Designing a small helical binder for a Coemansia dihydrodipicolinate synthase

The site posed a problem of mixed chemistry. Aromatic and aliphatic side chains lay beside acidic and basic ones, so a binder had to cover greasy surface without stranding polar groups away from water. The target was dihydrodipicolinate synthase from Coemansia, possibly just one domain of it, and the binder was a 64-residue miniprotein. All structures and binding effects described here were computed, and none was measured.

Target sequence: MECIYHEQRSPQIRYKSWTKRELSKYTGSDNGPILIAVKGKVYDVSLGRGFYGTGCAYNVFAGRDASRLLATQSFDDGMTEAELDAPIDSLQDLTDEDLESLDAYVGLFTVKYQCVGDLIED

Starting binder: SRARRLLIRLAKKTQKGGKLTAKEKLEFVEVVKNDPKYLDALELLFIYELDPEAFKREVEKILQ

Predicted complex (target, then binder):
Amino acid sequence: MECIYHEQRSPQIRYKSWTKRELSKYTGSDNGPILIAVKGKVYDVSLGRGFYGTGCAYNVFAGRDASRLLATQSFDDGMTEAELDAPIDSLQDLTDEDLESLDAYVGLFTVKYQCVGDLIED
Amino acid sequence: SRARRLLIRLAKKTQKGGKLTAKEKLEFVEVVKNDPKYLDALELLFIYELDPEAFKREVEKILQ
Repeated sequence: MECIYHEQRSPQIRYKSWTKRELSKYTGSDNGPILIAVKGKVYDVSLGRGFYGTGCAYNVFAGRDASRLLATQSFDDGMTEAELDAPIDSLQDLTDEDLESLDAYVGLFTVKYQCVGDLIED
Repeated sequence: SRARRLLIRLAKKTQKGGKLTAKEKLEFVEVVKNDPKYLDALELLFIYELDPEAFKREVEKILQ
């Protein structure tokens, strides 16, 4: 099973396929929904607003494919237009250790948050 | 609890200058999914990356 459905999805977020540009609208601005993509799956992390919301420590992940940052345990300066215009990050250059670390974070999101779809190309 | 004991073990490792491995992170997630009281502790894995001193402080609160 590629995505575990939770019965308590956000009423504002339906399960669907998401492009990176669609995802980018969900950064928690105006107290709105917060979505993060991890390893091809999109999660509604709004219940974790204290971590991922506007002005919070992990807002850098909000509205984005956070896979590389999580795998490499790093932070950057936030979303860019170049990132949104590029293909989905293939992660082909990451080490086995990086990919195993990413799997731990997939476990985190799967345990705590509702999966609301798949990340797709335009 | 298993989640508490594991967190104490990981905290001692980081206090000695050790780093958490991918295997240790996976183990913590697996144990915590069976102990919902510790769900918010999952994000402590991020604190290690942002602020190792804050991570030590939060774990020390648990160890008291």

In the starting model, the binder's second helix lay along the target helix bearing Ser101, Ala104 and Gly107. Its third helix met the target's Leu108, Lys112 and several aromatic residues, including Phe51, Tyr52, Tyr58 and Phe75. Each step mutated the best design so far and was compared with it.

Step 1. Four binder mutations, lysine 33 to tryptophan, glutamate 43 to glutamine, glutamate 49 to asparagine and leucine 50 to methionine, were together predicted to weaken binding. Glu43 had formed a salt bridge with the target's Lys112 and hydrogen bonds with its Tyr52 and Tyr113. Neutral glutamine could not keep that bridge, but the variant had no reliable placement on the target, and no single mutation could be blamed.

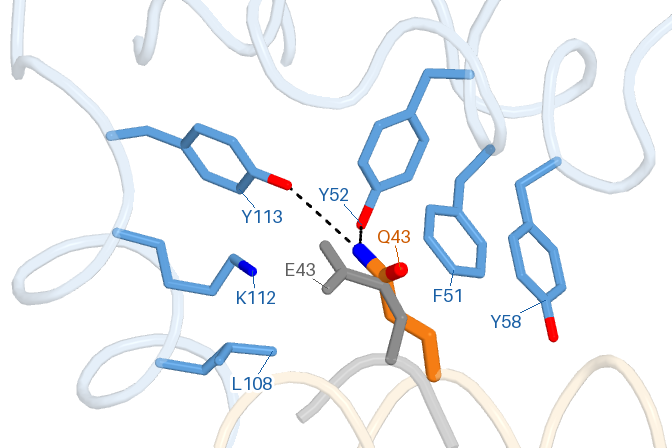
Glutamate 43 to glutamine near Tyr52, Lys112 and Tyr113, with the old side chain gray, the new one orange and target residues blue. Here and below, any dashes link polar atoms that lie close in one sampled model; the text goes by what most predictions agree on, which may be fewer bonds.

Step 2. Leucine 39 to tyrosine, glutamate 43 to tyrosine, tyrosine 48 to phenylalanine and glutamate 49 to arginine ranked worse as a set. Leu39 had only grazed the target's Val111 and Lys112, and Tyr48 had made no lasting contact. The complex could not be modelled with confidence. Exchanging the carboxylate at 43 for a bulky ring was one possible cause.

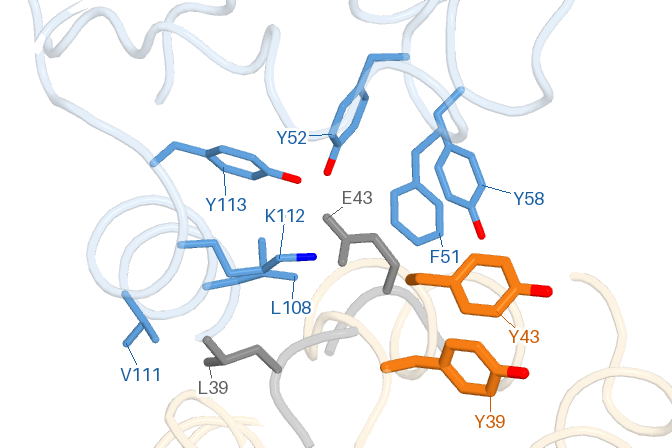
Glutamate 43 and leucine 39 to tyrosine, overlaid on the earlier pose near the target's Tyr52, Val111 and Lys112.

Step 3. With glutamate 43 to valine alone, computed binding went down, and the binder's position became uncertain. Valine is short and nonpolar, so it could neither pair with the target's Lys112 nor accept hydrogen bonds from the tyrosine hydroxyls. This suggested that a small greasy group could not replace those polar interactions.

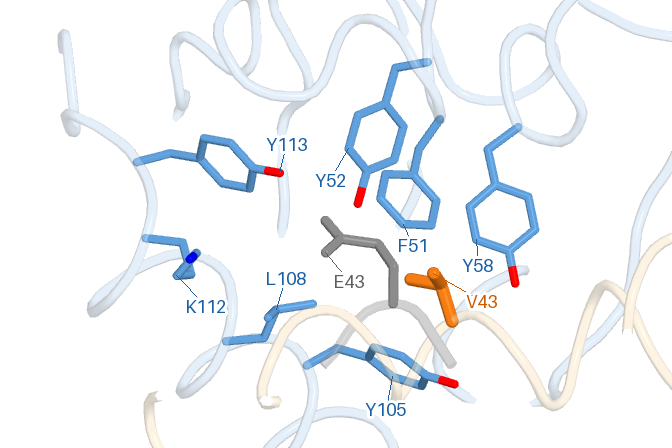
Glutamate 43 to valine, with the target's Tyr52, Leu108, Lys112 and Tyr113.

Step 4. Combining leucine 42 to isoleucine, glutamate 43 to methionine, leucine 45 to valine and glutamate 49 to methionine was predicted to diminish binding greatly. Leu42 had rested on the target's Leu108, while Leu45 had no stable contact. No dependable complex emerged. Methionine offered reach without charge at 43, though the new β-branched residues might also have strained the third helix.

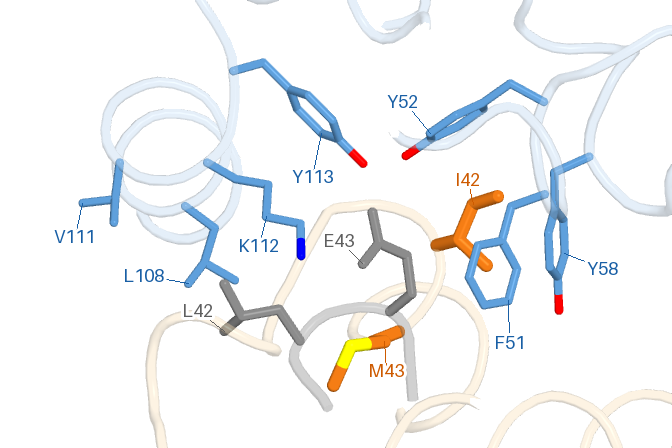
Glutamate 43 to methionine and leucine 42 to isoleucine, near the target's Tyr52, Leu108 and Lys112.

Step 5. Glutamate 43 to lysine was predicted to be harmful, and it left the binding arrangement unresolved. The mutation reversed the charge facing the target's Lys112, probably turning attraction into repulsion. It also offered a hydrogen-bond donor where the target's Tyr52 and Tyr113 had met an acceptor.

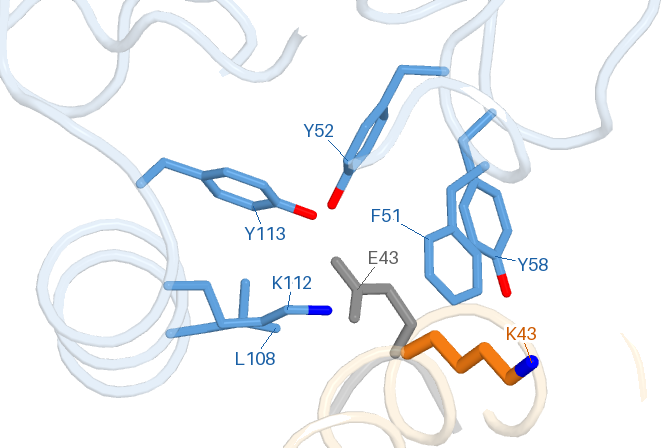
Glutamate 43 to lysine, superimposed on the earlier pose beside the target's Tyr52, Lys112 and Tyr113.

Step 6. Valine 29 to lysine, in the binder's second helix, ranked worse. Val29 had sat against the target's Gly107, where the absence of a side chain lets another helix approach closely. A long, charged residue plausibly suited that spot poorly, although the model was too uncertain to show how.

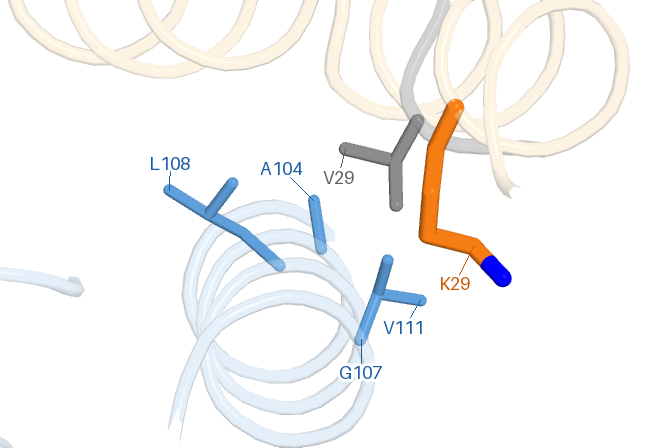
Valine 29 to lysine, facing the target's Ala104, Gly107, Leu108 and Val111.

Step 7. Computed binding fell with lysine 25 to aspartate. Lys25 had hydrogen-bonded to the target's Ser101 and lain across its Ala104, and the variant gave no trustworthy pose. Aspartate lacks lysine's reach, and its charge may have been unwelcome along this acidic stretch of the target.

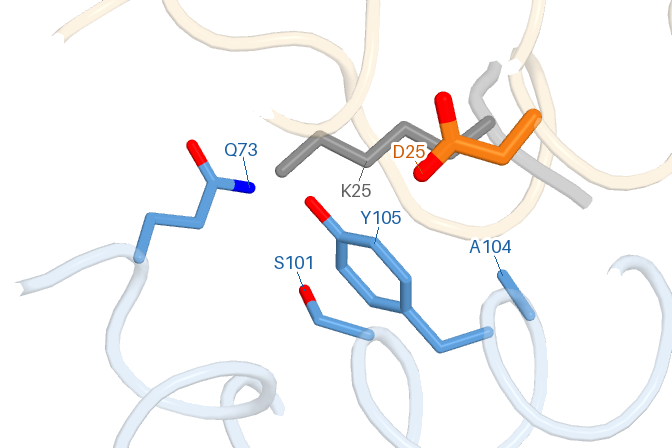
Lysine 25 to aspartate, near the target's Ser101, Ala104 and Tyr105.

Step 8. Leucine 50 to valine was predicted to strengthen binding. Leu50, in the third helix, had touched the target's Tyr58 and Phe75, whereas valine touched only Phe75. Elsewhere, the binder's Asp40 reached the target's Phe51, and its Glu49 left the target's Gln73. The smaller side chain may have let the helix settle differently. This variant became the best design so far.

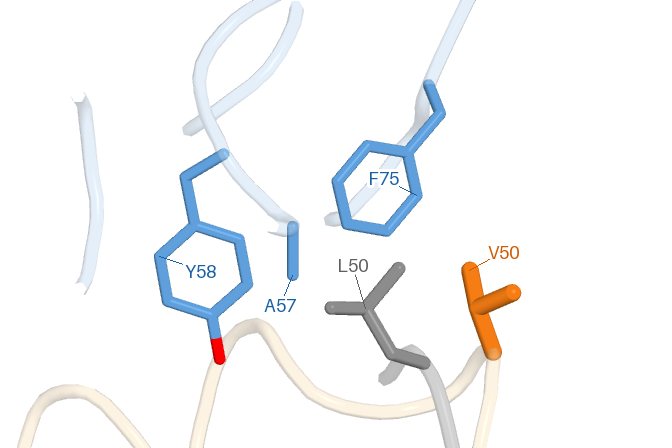
Leucine 50 to valine, beside the target's Ala57, Tyr58 and Phe75.

Step 9. Leucine 26 to glutamate ranked far worse. Leu26 had covered the target's Ala104, a small nonpolar patch flanked by Glu100 and Asp103. No convincing complex was obtained, but a carboxylate there would probably have sacrificed hydrophobic contact while facing like charges.

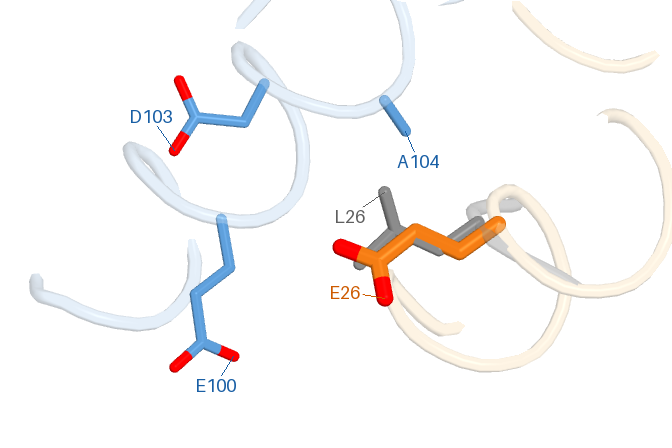
Leucine 26 to glutamate, with the target's Glu100, Asp103 and Ala104.

Step 10. Valine 31 to alanine was predicted to boost binding and was carried forward. Neither residue made sustained contact with the target, so the effect appeared indirect, perhaps reflecting alanine's preference for helices. The binder's Lys25 gained a hydrogen bond to the target's Tyr105 and its Phe46 reached the target's Ala104, while its Val50 slipped off the target's Phe75.

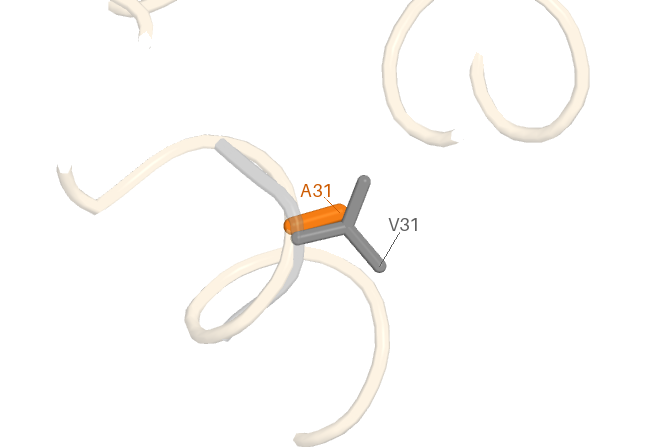
Valine 31 to alanine, with no target residue near enough to be drawn.

Step 11. With glutamate 43 to aspartate, computed binding dropped sharply. Aspartate kept the salt bridge to the target's Lys112 and the hydrogen bonds to Tyr52 and Tyr113, but it no longer packed against Tyr52 or Tyr58, touching Tyr113 instead. Charge alone therefore seemed insufficient. Glutamate's extra methylene probably allowed better packing and more comfortable bond geometry.

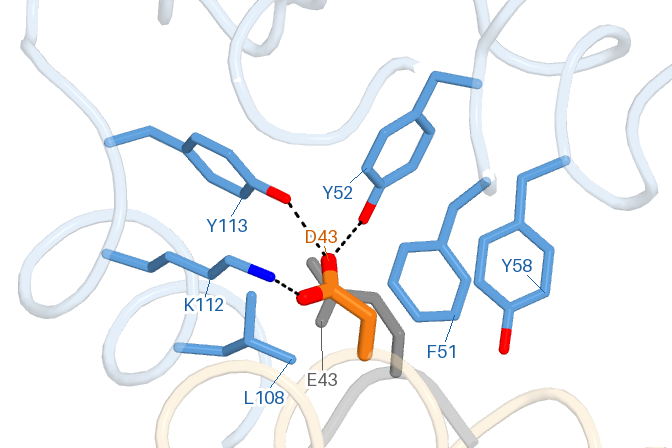
Glutamate 43 to aspartate, among the target's Phe51, Tyr52, Tyr58, Lys112 and Tyr113.

Step 12. Leucine 39 to phenylalanine, leucine 42 to isoleucine, glutamate 43 to aspartate and leucine 44 to isoleucine were jointly predicted to be very harmful. The binder's Leu39 and Leu42 had leaned on the target's Lys112, and its Leu44 on the target's Phe51. The variant could not be placed reliably. Aspartate had already fared badly alone, so little could be learned about the other mutations.

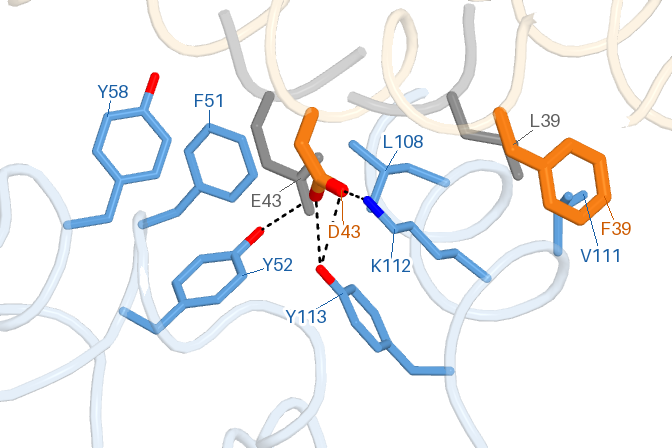
Glutamate 43 to aspartate and leucine 39 to phenylalanine, near the target's Tyr52, Val111 and Lys112.

Step 13. Leucine 26 to methionine was predicted to weaken binding substantially. Methionine still covered the target's Ala104 and extended to its Asp103, but the binder's Lys25, Leu39 and Ile47 lost contacts with the target's Tyr105, Lys112 and Leu70, respectively. Being nonpolar was apparently not enough here, and a compact, branched shape may have seated the binder better.

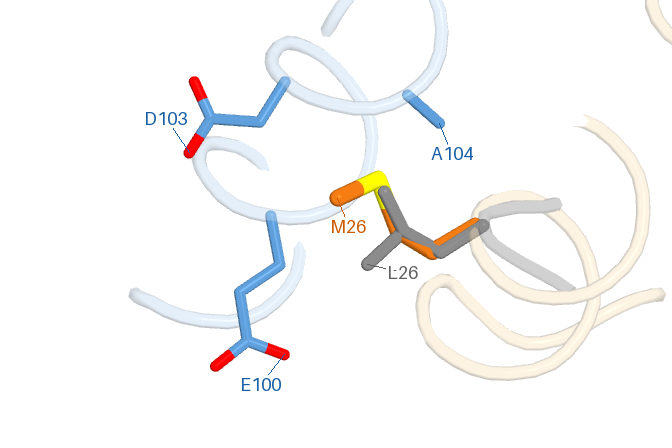
Leucine 26 to methionine, beside the target's Glu100, Asp103 and Ala104.

Step 14. Threonine 21 to asparagine, in the loop before the binder's second helix, ranked much worse. Thr21 had just brushed the target's Glu97, and asparagine made no persistent contact. The binder's Lys25 also lost its hydrogen bond to the target's Ser101, and its Asp40 and Glu43 lost some aromatic packing. Threonine often caps the start of a helix, and altering that cap may have shifted the binder.

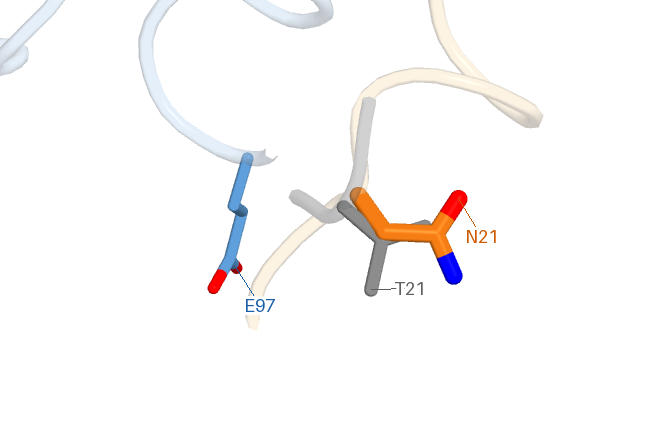
Threonine 21 to asparagine, near the target's Glu97.

Step 15. Computed binding went down steeply with tyrosine 48 to lysine. The ring had lightly touched the target's Tyr58 and Phe75, whereas lysine met its Gln73. The binder's Glu43 lost both its packing and its backbone hydrogen bond with the target's Tyr58. Despite its marginal contact, Tyr48 may have helped hold the third helix in place.

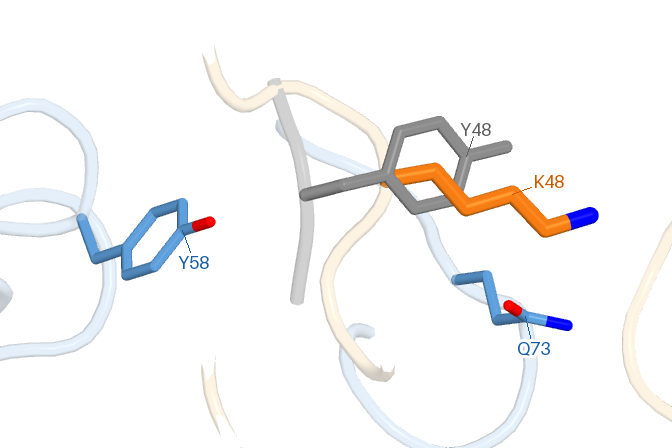
Tyrosine 48 to lysine, with the target's Tyr58 and Gln73.

Step 16. Isoleucine 47 to methionine was predicted to be helpful, giving a new best design so far. Methionine kept contact with the target's Tyr58, Phe61 and Tyr105, while giving up Leu70 and a backbone hydrogen bond to Tyr58. The binder's Val29 gained the target's Leu108 and Val111, and its Val50 regained Tyr58, although its Lys25 let go of the target. An unbranched, flexible chain may have fitted more easily among the rings.

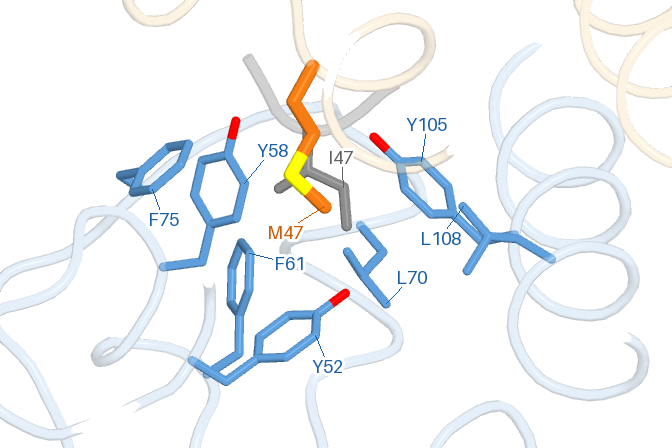
Isoleucine 47 to methionine, among the target's Tyr58, Phe61, Leu70 and Tyr105.

Step 17. Glutamine 15 to glutamate, in the binder's first helix, was predicted to diminish binding. Neither side chain engaged the target. The binder's Lys25 recovered contacts, while its Val29, Leu44 and Phe46 lost packing on the target's Val111, Phe51 and Ala104, respectively. Why a distant charge had this effect was unclear.

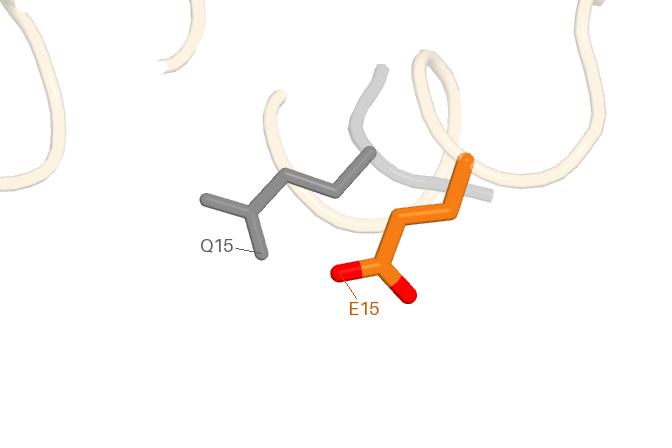
Glutamine 15 to glutamate, too far from the target for any of its residues to appear.

Step 18. Leucine 26 to isoleucine, aspartate 40 to glutamate, methionine 47 to glutamine and lysine 56 to glutamate together ranked better, and all were kept. Ile26 still covered the target's Ala104, and Glu40 preserved packing on its Phe51 and a salt bridge to its Lys112. Gln47 lay against the target's Phe51 and Tyr58, leaving Phe61 and Tyr105, while position 56 stayed off the interface. The binder's Glu43 added packing on the target's Leu108 and Tyr113. The gain could not be assigned to any one mutation.

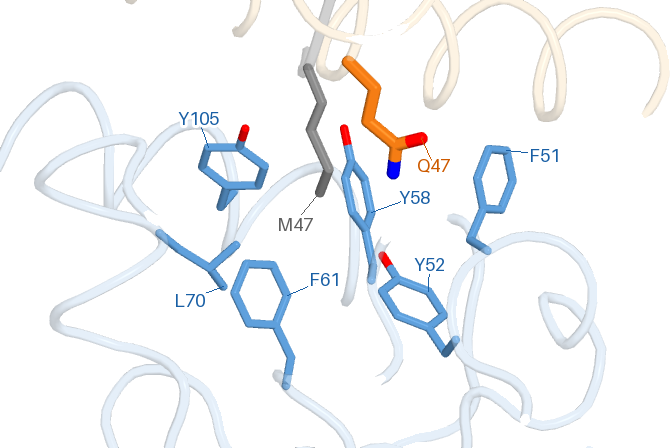
Methionine 47 to glutamine, near the target's Phe51, Tyr58, Phe61 and Tyr105.

Step 19. Glutamate 43 to asparagine was predicted to weaken binding severely, and no credible pose remained. Asparagine is both shorter and neutral, so it probably lost the salt bridge to the target's Lys112 along with the reach to fit well against Tyr52 and Tyr113.

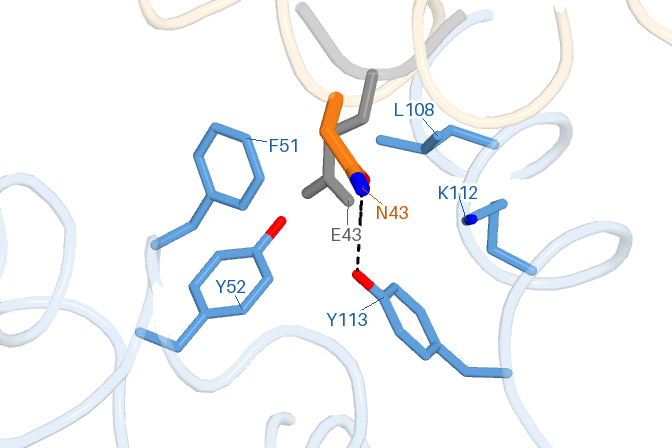
Glutamate 43 to asparagine, with the target's Phe51, Tyr52, Lys112 and Tyr113.

The best design overall came from step 18 and also carried Val50 and Ala31 from earlier steps. It ranked far better than the start, and its interface was predicted with confidence.

Final binder: SRARRLLIRLAKKTQKGGKLTAKEKIEFVEAVKNDPKYLEALELLFQYEVDPEAFEREVEKILQ

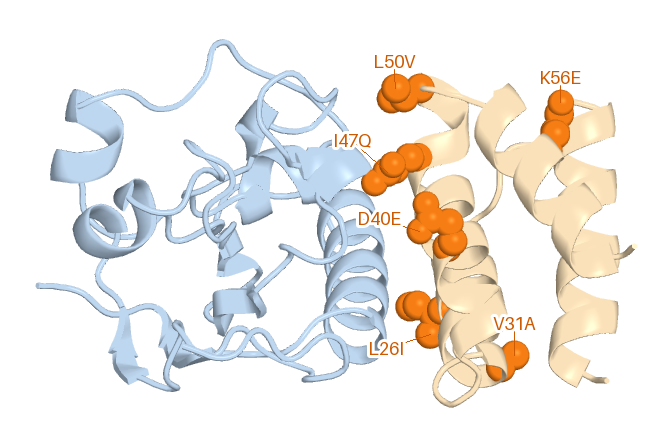
The final complex, with the target pale blue, the binder pale orange and side chains that differ from the start as orange spheres.

Above all, the predictions favored glutamate at binder position 43, with the charge and length to engage the target's Lys112, Tyr52 and Tyr113. Every variant that replaced it ranked worse, even with aspartate. An acidic residue at binder position 40 also paired with Lys112. Around this polar center, the favored design used the binder's Leu39, Leu42, Leu44 and Phe46 to cover the target's Lys112, Leu108, Phe51 and Tyr105, respectively.

Along the second helix, the predictions favored compact, branched, nonpolar residues: leucine or isoleucine at 26 over the target's Ala104, and valine at 29 over its Gly107. Near the target's Tyr58 and Phe75, they preferred valine to leucine at 50 and methionine to isoleucine at 47, where glutamine also served in combination. They argued against acids at binder positions 15, 25 and 26, methionine at 26 and lysine at 29 or 48. Away from the main contacts, they favored alanine at 31 and keeping Thr21 and Tyr48.